The target is a bacterial protein of the thermonuclease family.

Target sequence: MDEFLYHYEARLVSVYDGDTIRVDLSLGFNIWQLNKPIRLYGIDTPELRGVEREQGLVVRDIVEQRLRQADRLIIETHKDSTGKYGRLLGTVHYRVAEQWHNLNQELLDEGLAAAYLE

Starting minibinder sequence: SPSIMAEMSKKEQKQIDKLFKDIIKKTEKTGKASKKEFKDFLKELKKLAKSFKSDSSRLIELIDEDEELAEKLETGEQYYLALYKLADNLERN

The two are predicted to dock like this:
Amino acid sequence: MDEFLYHYEARLVSVYDGDTIRVDLSLGFNIWQLNKPIRLYGIDTPELRGVEREQGLVVRDIVEQRLRQADRLIIETHKDSTGKYGRLLGTVHYRVAEQWHNLNQELLDEGLAAAYLE
Amino acid sequence: SPSIMAEMSKKEQKQIDKLFKDIIKKTEKTGKASKKEFKDFLKELKKLAKSFKSDSSRLIELIDEDEELAEKLETGEQYYLALYKLADNLERN
């Protein structure tokens, strides 16, 4: 039960910034929720507003490049997955060259995002 | 230091939340907001912030930055996601 509710195949629609993307989520049975905003759980990337904008655009481009190269995406949702205004909070897993990567952790490890307690 | 949202009273927080819930409910069907809808929302939020007893200067500053951002965004999807980002920033900053 919980395993099926926590992991969803996804297709990338767009990248807004380093911690906010939109995806189509597979619910199985060829049923998709389209254009779902996903907040990357547990991290905070530079904003596209104000003084952070230049770095925010850099991190956004990195996220877009990595997710566009992937042949598979999986969104691991958290128990409070609908968030305050219905936005999904998740960990983004992407596959390149038969290897899975955790985007949230990569951004933290590389100093591109700060840890944030949800 | 406390976030912008945490500096507001509980009543003031509920007023902010209602504005966000209303605009997101109107725009979630398409996943898009127009530039006009986004700018109108910012105007309403600023008007609300100016009515608060709590010090809303940090909130107003963030709104002013988003008024500038509104001129740099290009798509309805970006305006829609910017609503969520503004909400995030009220809780984080």

Every structure here is computed, and every verdict on binding is a prediction drawn from those structures, not a measurement.

In which direction do arginine in place of the binder's Lys85 and isoleucine in place of Leu86 shift affinity? Sharply downward, by prediction. Both sites lie in helix 4. Lys85 rests against the target's Tyr16, Asp17 and Thr20 and forms salt bridges with its Asp17, Asp19 and Glu47. Arginine keeps the bridges and adds the target's Asp44, but of the packing retains only Tyr16. Ile86 loses a faint touch on the target's Arg49. An added charge pair evidently guarantees nothing.

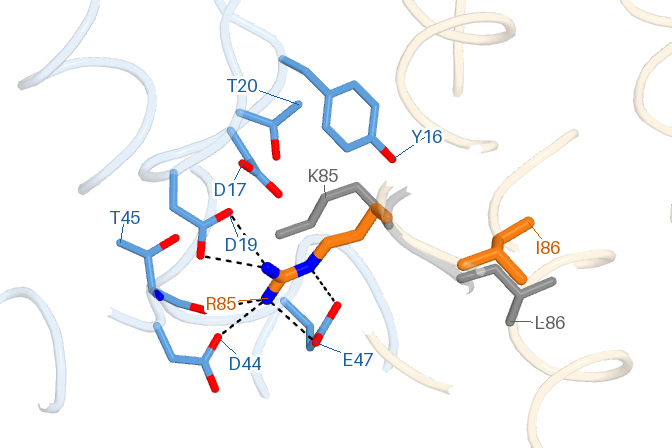
Arginine in place of Lys85 and isoleucine in place of Leu86, with the target's Tyr16, Asp17, Asp19, Asp44 and Glu47; old side chains are gray, new ones orange and target residues blue. Here and below, any dashes link polar atoms that lie close in one sampled model; a bond that most other predictions lack is treated as absent in the text.

Do phenylalanine in place of the binder's Lys21, valine in place of Glu65 and phenylalanine in place of Arg92 improve, impair or maintain binding? They likely impair it. In helix 1, Phe21 only grazes the target's Tyr85, where lysine packed, while Val65 in helix 3 still meets the target's Arg49. Near the binder's end, Phe92 keeps contact with the target's Tyr116 but forfeits salt bridges to its Asp19 and Asp44. That acidic patch may need a positive partner.

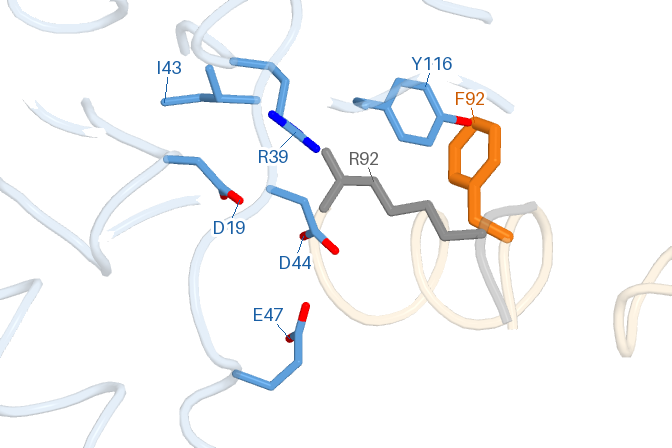
Phenylalanine in place of Arg92, near the target's Asp19, Asp44 and Tyr116.

Should a mutant with glutamate in place of Asp17, aspartate in place of Glu77 and phenylalanine in place of Tyr84 bind worse than the parent sequence, the best design so far? Yes, far worse in the prediction, with no reliable binding arrangement. In the parent, the binder's Asp17 engages the target's Lys84 and Tyr85, Glu77 rests on the target's Arg22, and Tyr84 hydrogen bonds to the backbone of the target's Tyr85. The substitutions look conservative but alter reach or remove a hydroxyl, and their effects cannot be separated.

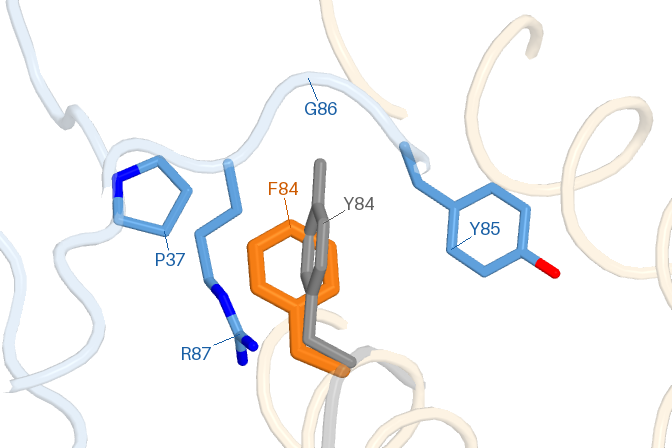
Phenylalanine in place of Tyr84, laid onto the earlier design's pose, beside the target's Pro37, Tyr85 and Arg87.

If valine in place of the binder's Lys21 and tryptophan in place of Ala82 were the only differences, would binding stay the same? No, it is predicted to fall steeply, and the complex becomes uncertain. Lys21 lies against the target's Tyr85, and Ala82, in helix 4, against its Tyr16. Valine may be too short for the first contact, or tryptophan too bulky for the second.

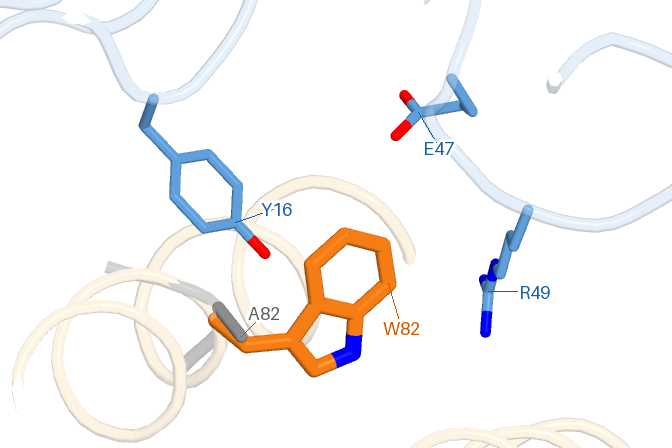
Tryptophan in place of Ala82, near the target's Tyr16, Glu47 and Arg49.

Which way does affinity move with glutamate in place of the binder's Asp66, proline in place of Gln78 and asparagine in place of Asp88? Far downward in the model, which finds no convincing placement. In the parent sequence, Asp66 pairs with the target's Arg49, Gln78 brushes its Tyr16, and Asp88 bridges its Arg39 and Arg87. Asparagine removes a charge suited to those arginines, and proline could distort helix 4.

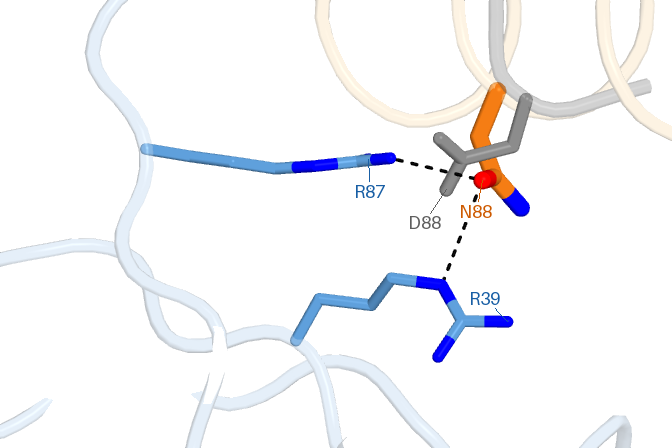
Asparagine in place of Asp88, with the target's Arg39 and Arg87.

Is binding improved, impaired or maintained by tryptophan in place of the binder's Leu69, alanine in place of Leu86 and serine in place of Asp88? It is likely much impaired. Trp69, in helix 3, turns glancing contacts into a hydrogen bond with the target's Tyr16 and packing on its Leu48 and Arg49. However, Ala86 has no steady partner, and Ser88 abandons the bridges to the target's Arg39 and Arg87. The lost charge may outweigh the ring's gains.

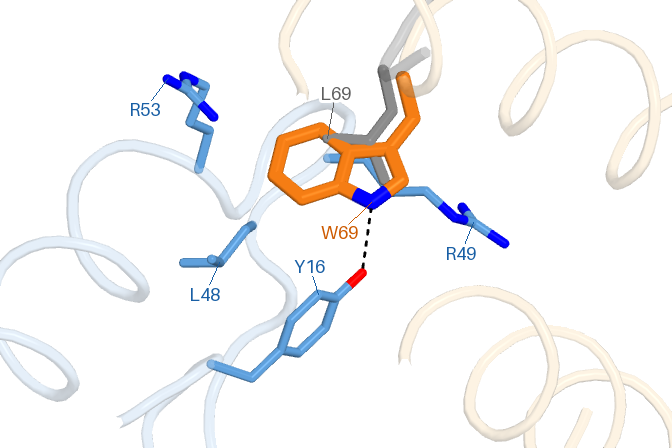
Tryptophan in place of Leu69, among the target's Tyr16, Leu48, Arg49 and Arg53.

Should we expect weaker binding with phenylalanine in place of the binder's Ile24, aspartate in place of Lys85 and lysine in place of Arg92? No, this mutant is predicted to bind better, and it becomes the parent sequence. Phe24, in helix 1, maintains packing on the target's Tyr85. Asp85 gives up its bridges to the target's Asp17, Asp19 and Glu47, now unfriendly neighbors, and pairs with Arg49 instead. Lys92 bridges the target's Asp44 and Glu47. The charges seem to have found a better division of partners, though no single substitution can take the credit.

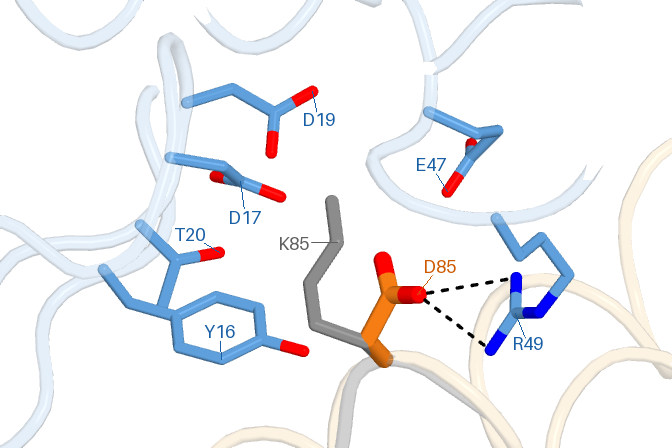
Aspartate in place of Lys85, with the target's Asp17, Asp19, Glu47 and Arg49.

Would binding be unchanged with only glutamine in place of the binder's Asp17 and tyrosine in place of Asn89? No, a large decrease is predicted, without a dependable complex. Neutral glutamine cannot reproduce the salt bridge to the target's Lys84. Tyrosine may also crowd the site in helix 4 where Asn89 hydrogen bonds to the target's Glu47.

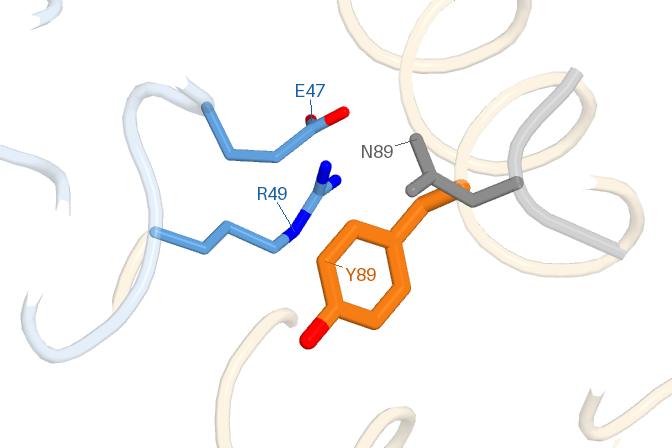
Tyrosine in place of Asn89, near the target's Glu47 and Arg49.

Where does affinity go with aspartate in place of the binder's Glu77, serine in place of Asn89 and arginine in place of Asn93? Upward, by prediction, and all are carried forward. Glu77 merely rested on the target's Arg22, whereas the shorter Asp77 forms a salt bridge with it and a hydrogen bond with the target's Ser14. Ser89 moves its hydrogen bond from the target's Glu47 to Arg49, and Arg93 finds no lasting partner. Asp77 also appeared in an earlier losing mutant, a reminder that accompanying substitutions matter.

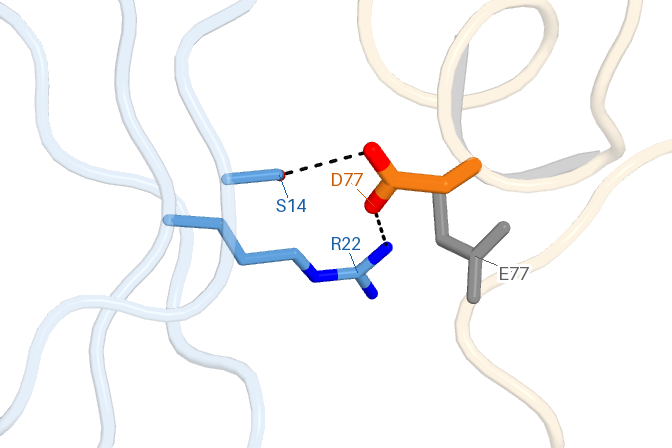
Aspartate in place of Glu77, beside the target's Ser14 and Arg22.

Do serine in place of the binder's Asp77 and methionine in place of Ala87 help, harm or preserve binding? They likely harm it. Ser77 offers the target's Arg22 only a hydrogen bond. Met87, in helix 4, packs against the target's Lys84 as well as Tyr85, but the binder's Asp17 and Phe20 lose their hold on that loop. The larger side chain may be displacing helix 1.

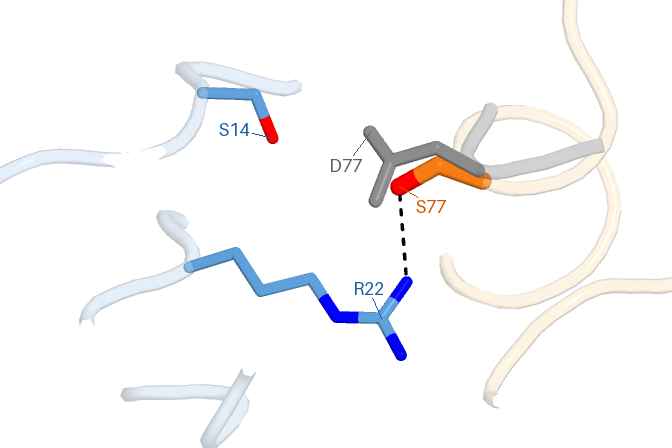
Serine in place of Asp77, beside the target's Ser14 and Arg22.

Should serine in place of the binder's Gly31 and isoleucine in place of Leu81 make it bind worse than the parent sequence? Yes, much worse by prediction, with its position left in doubt. Gly31, in a loop, makes a backbone hydrogen bond to the target's Arg22, and Leu81, in helix 4, sits on the target's Tyr16 and Thr20. The loop may need glycine's flexibility, or isoleucine's earlier branching may fit poorly against the target's strands.

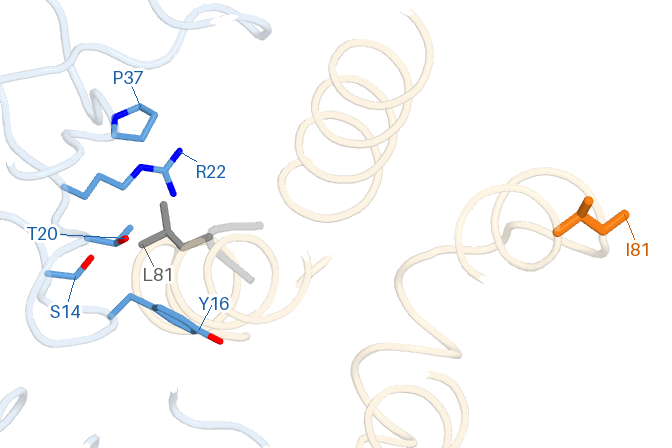
Isoleucine in place of Leu81, laid onto the earlier design's pose, with the target's Tyr16, Thr20, Arg22 and Pro37.

With phenylalanine in place of the binder's Glu67 and leucine in place of Tyr84 as the only differences, would binding hold steady? No, it is predicted to increase, and this mutant becomes the parent sequence. Position 67 has no stable target contact before or after. Leu84 stays against the target's Arg87 but leaves its Tyr85, and the binder's Asp17 and Lys21 also lose touch with that tyrosine. The binder's Asp88 no longer bridges the target's Arg39. These contacts do not explain the gain.

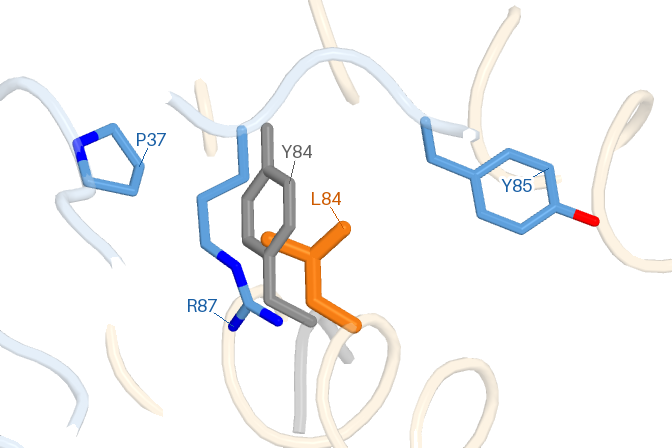
Leucine in place of Tyr84, near the target's Pro37, Tyr85 and Arg87.

How does affinity shift with alanine in place of the binder's Asp77, arginine in place of Asp85 and arginine in place of Lys92? Steeply downward in the prediction, with no trustworthy arrangement. Alanine lacks the side chain with which Asp77 now reaches the target's Asn35 and Arg22. Arg85 puts a positive charge where aspartate paired with the target's Arg49, and Arg92 replaces the lysine bridging its Asp44 and Glu47. Several polar contacts are put at risk together.

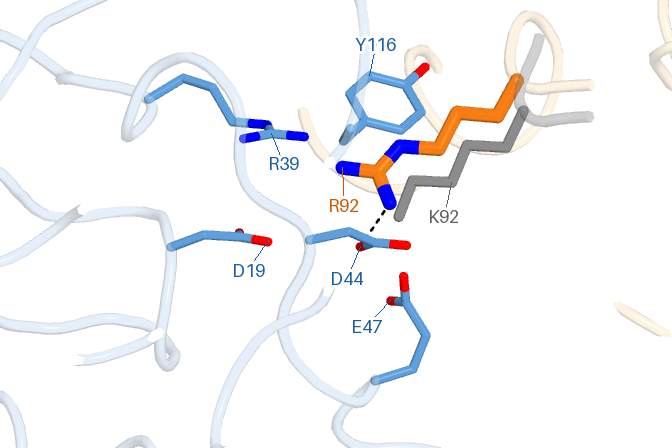
Arginine in place of Lys92, near the target's Arg39, Asp44, Glu47 and Tyr116.

Will glutamate in place of the binder's Asp17 and glutamine in place of Leu86 improve, impair or maintain binding? They likely impair it greatly. Glu17 still bridges the target's Lys84, and Gln86 still skims its Arg49. Elsewhere, the binder's Asp77 loses its backbone hydrogen bond to the target's Arg22, and Leu81 leaves the target's Pro37. The longer acid might preserve its bridge by shifting the binder.

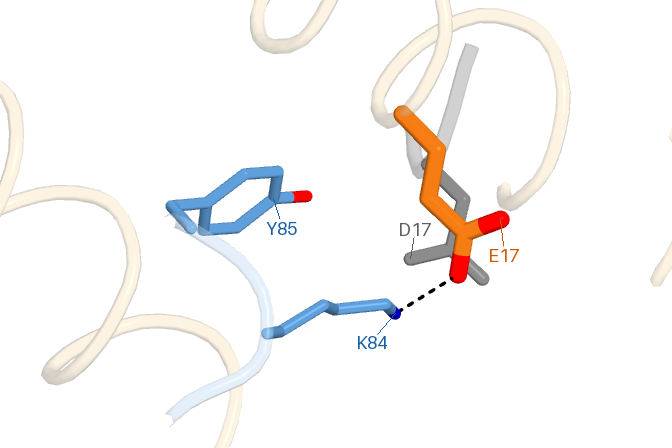
Glutamate in place of Asp17, with the target's Lys84 and Tyr85.

Is weaker binding expected from glutamate in place of the binder's Asp17, glutamate in place of Lys25 and phenylalanine in place of Asp66? Yes, the prediction is far weaker. Glu17 again pairs with the target's Lys84, and position 25 stays clear of the target. Phe66 rests on the target's Arg49 without a salt bridge, which the binder's Glu65 takes over. Meanwhile the binder's Leu62 and Leu69 slip off the target's Arg49 and Leu48, suggesting that helix 3 sits less snugly.

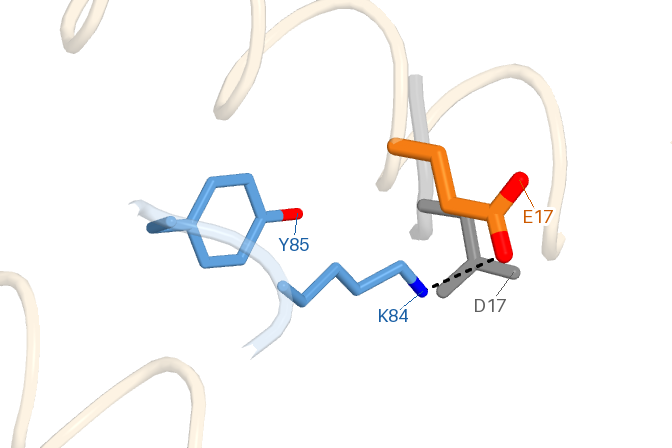
Glutamate in place of Asp17, next to the target's Lys84 and Tyr85.

If tyrosine in place of the binder's Glu65 and methionine in place of Leu86 were all that changed, would binding remain the same? Yes, it is predicted to be about the same, and the parent sequence is retained. Tyr65 covers the target's Arg49 and Gly50 as glutamate did, and Met86 grazes Arg49 as leucine did. Position 65 appears to supply packing here, with no need for a charge.

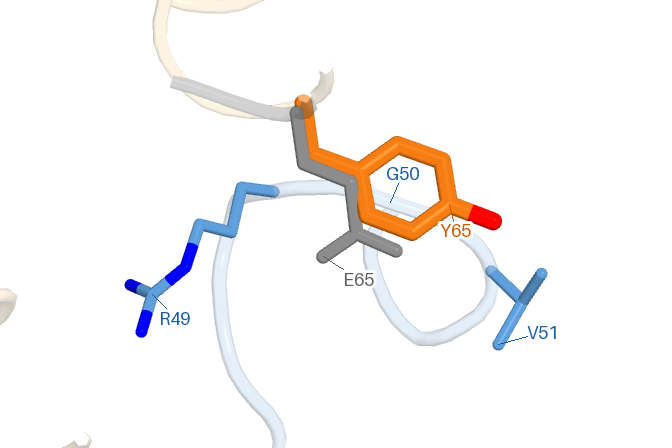
Tyrosine in place of Glu65, by the target's Arg49, Gly50 and Val51.

In which direction do tyrosine in place of the binder's Asp66, proline in place of Asp77 and phenylalanine in place of Leu84 move affinity? It likely drops a long way. Tyr66 trades the salt bridge to the target's Arg49 for a hydrogen bond, and the binder's Asp85 loses its bridge there too. Pro77 touches the target's Arg22 but drops the hydrogen bonds to it and to Asn35. Phe84 adds packing on the target's Pro37 and Tyr85, apparently without making up for the polar losses.

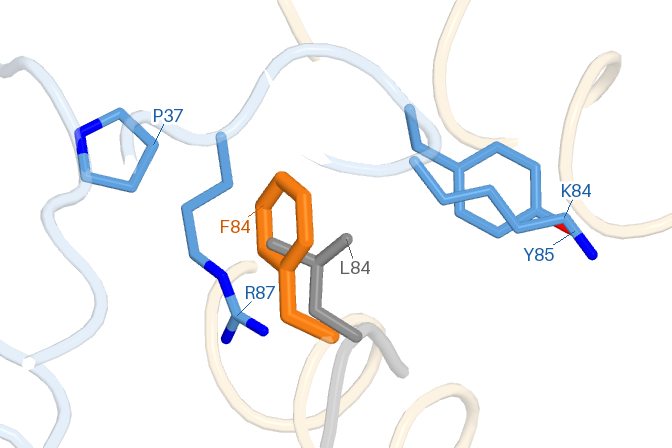
Phenylalanine in place of Leu84, among the target's Pro37, Tyr85 and Arg87.

Do isoleucine in place of the binder's Ala82 and serine in place of Asp88 strengthen, weaken or maintain binding? They likely weaken it severely. Ile82 presses more closely on the target's Tyr16, while the binder's Asp66 stops packing on the target's Arg49. Ser88 reduces the salt bridge with the target's Arg87 to a hydrogen bond. Both echo earlier losses involving bulk at 82 or a neutral residue at 88.

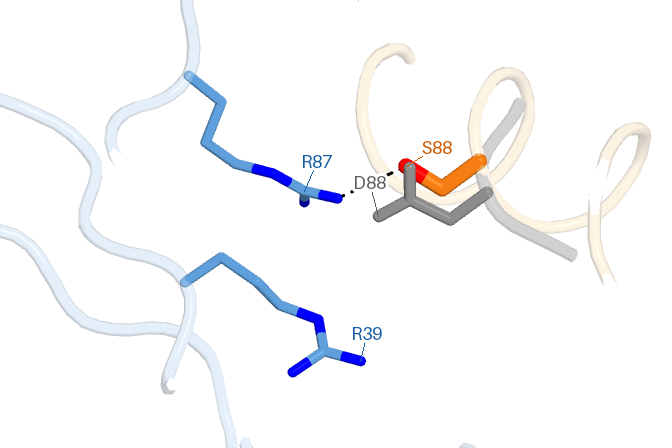
Serine in place of Asp88, near the target's Arg39 and Arg87.

Should a mutant with phenylalanine in place of Asp66, phenylalanine in place of Leu84 and asparagine in place of Arg93 bind worse than the parent sequence? Yes, worse according to the prediction. The binder's Phe66 again forfeits the bridge to the target's Arg49, and Leu62 loses contact with that arginine. Phe84 again spreads over the target's Pro37, Tyr85 and Arg87, while Asn93, like the arginine before it, has no steady partner. Broader contact at 84 once more fails to bring a predicted gain.

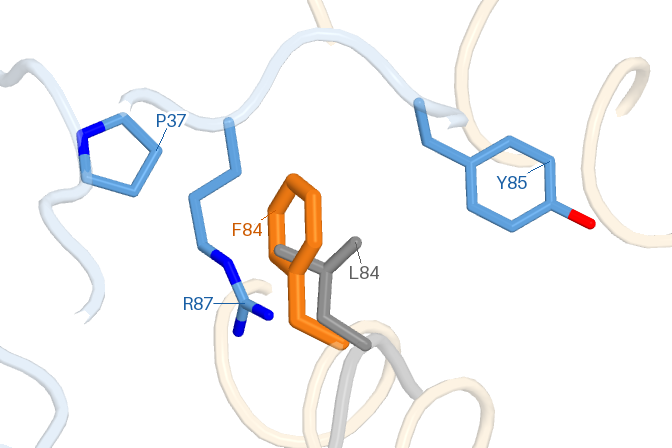
Phenylalanine in place of Leu84, beside the target's Pro37, Tyr85 and Arg87.

The best design overall carries Phe24, Phe67, Asp77, Leu84, Asp85, Ser89, Lys92 and Arg93. It is predicted to bind far better than the starting design, with a confidently modelled interface.

Final sequence: SPSIMAEMSKKEQKQIDKLFKDIFKKTEKTGKASKKEFKDFLKELKKLAKSFKSDSSRLIELIDEDFELAEKLETGDQYYLALLDLADSLEKR

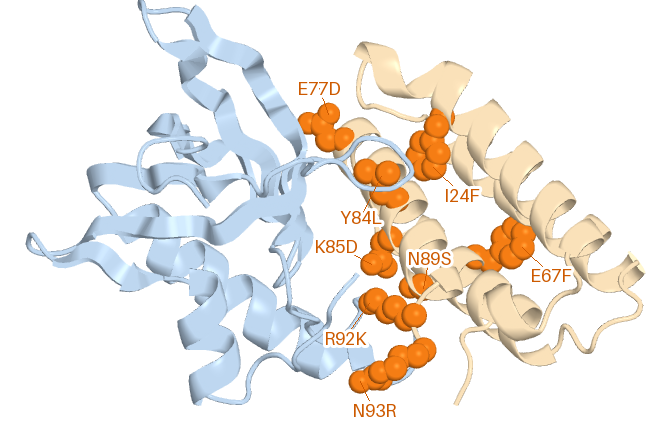
The whole final complex, with the target pale blue, the binder pale orange and side chains that differ from the start as orange spheres.

What does this target want? With the caution that substitutions always came in groups, the predictions favor short acids facing its basic residues: the binder's Asp17 at the target's Lys84, Asp66 and Asp85 at Arg49, Asp77 at Arg22 and Asp88 at Arg87. In return, the binder's Lys92 meets the target's acidic Asp44 and Glu47, and a small polar Ser89 reaches its Arg49.

For packing, they favor the binder's Leu81 on the target's Tyr16, Thr20, Arg22 and Pro37, Leu84 against its Arg87, and Phe20, Phe24 and a small Ala87 around its Tyr85. The binder's Gly31 keeps a backbone link to the target's Arg22, while position 65 tolerates glutamate or tyrosine.

The predictions argue against lengthening or neutralizing the binder's Asp17, removing the acids at 66, 77 or 88, putting arginine at 85, adding bulk at 82 or 87, and placing proline in helix 4. Well-placed charges and a close fit appear to count for more than extra contacts.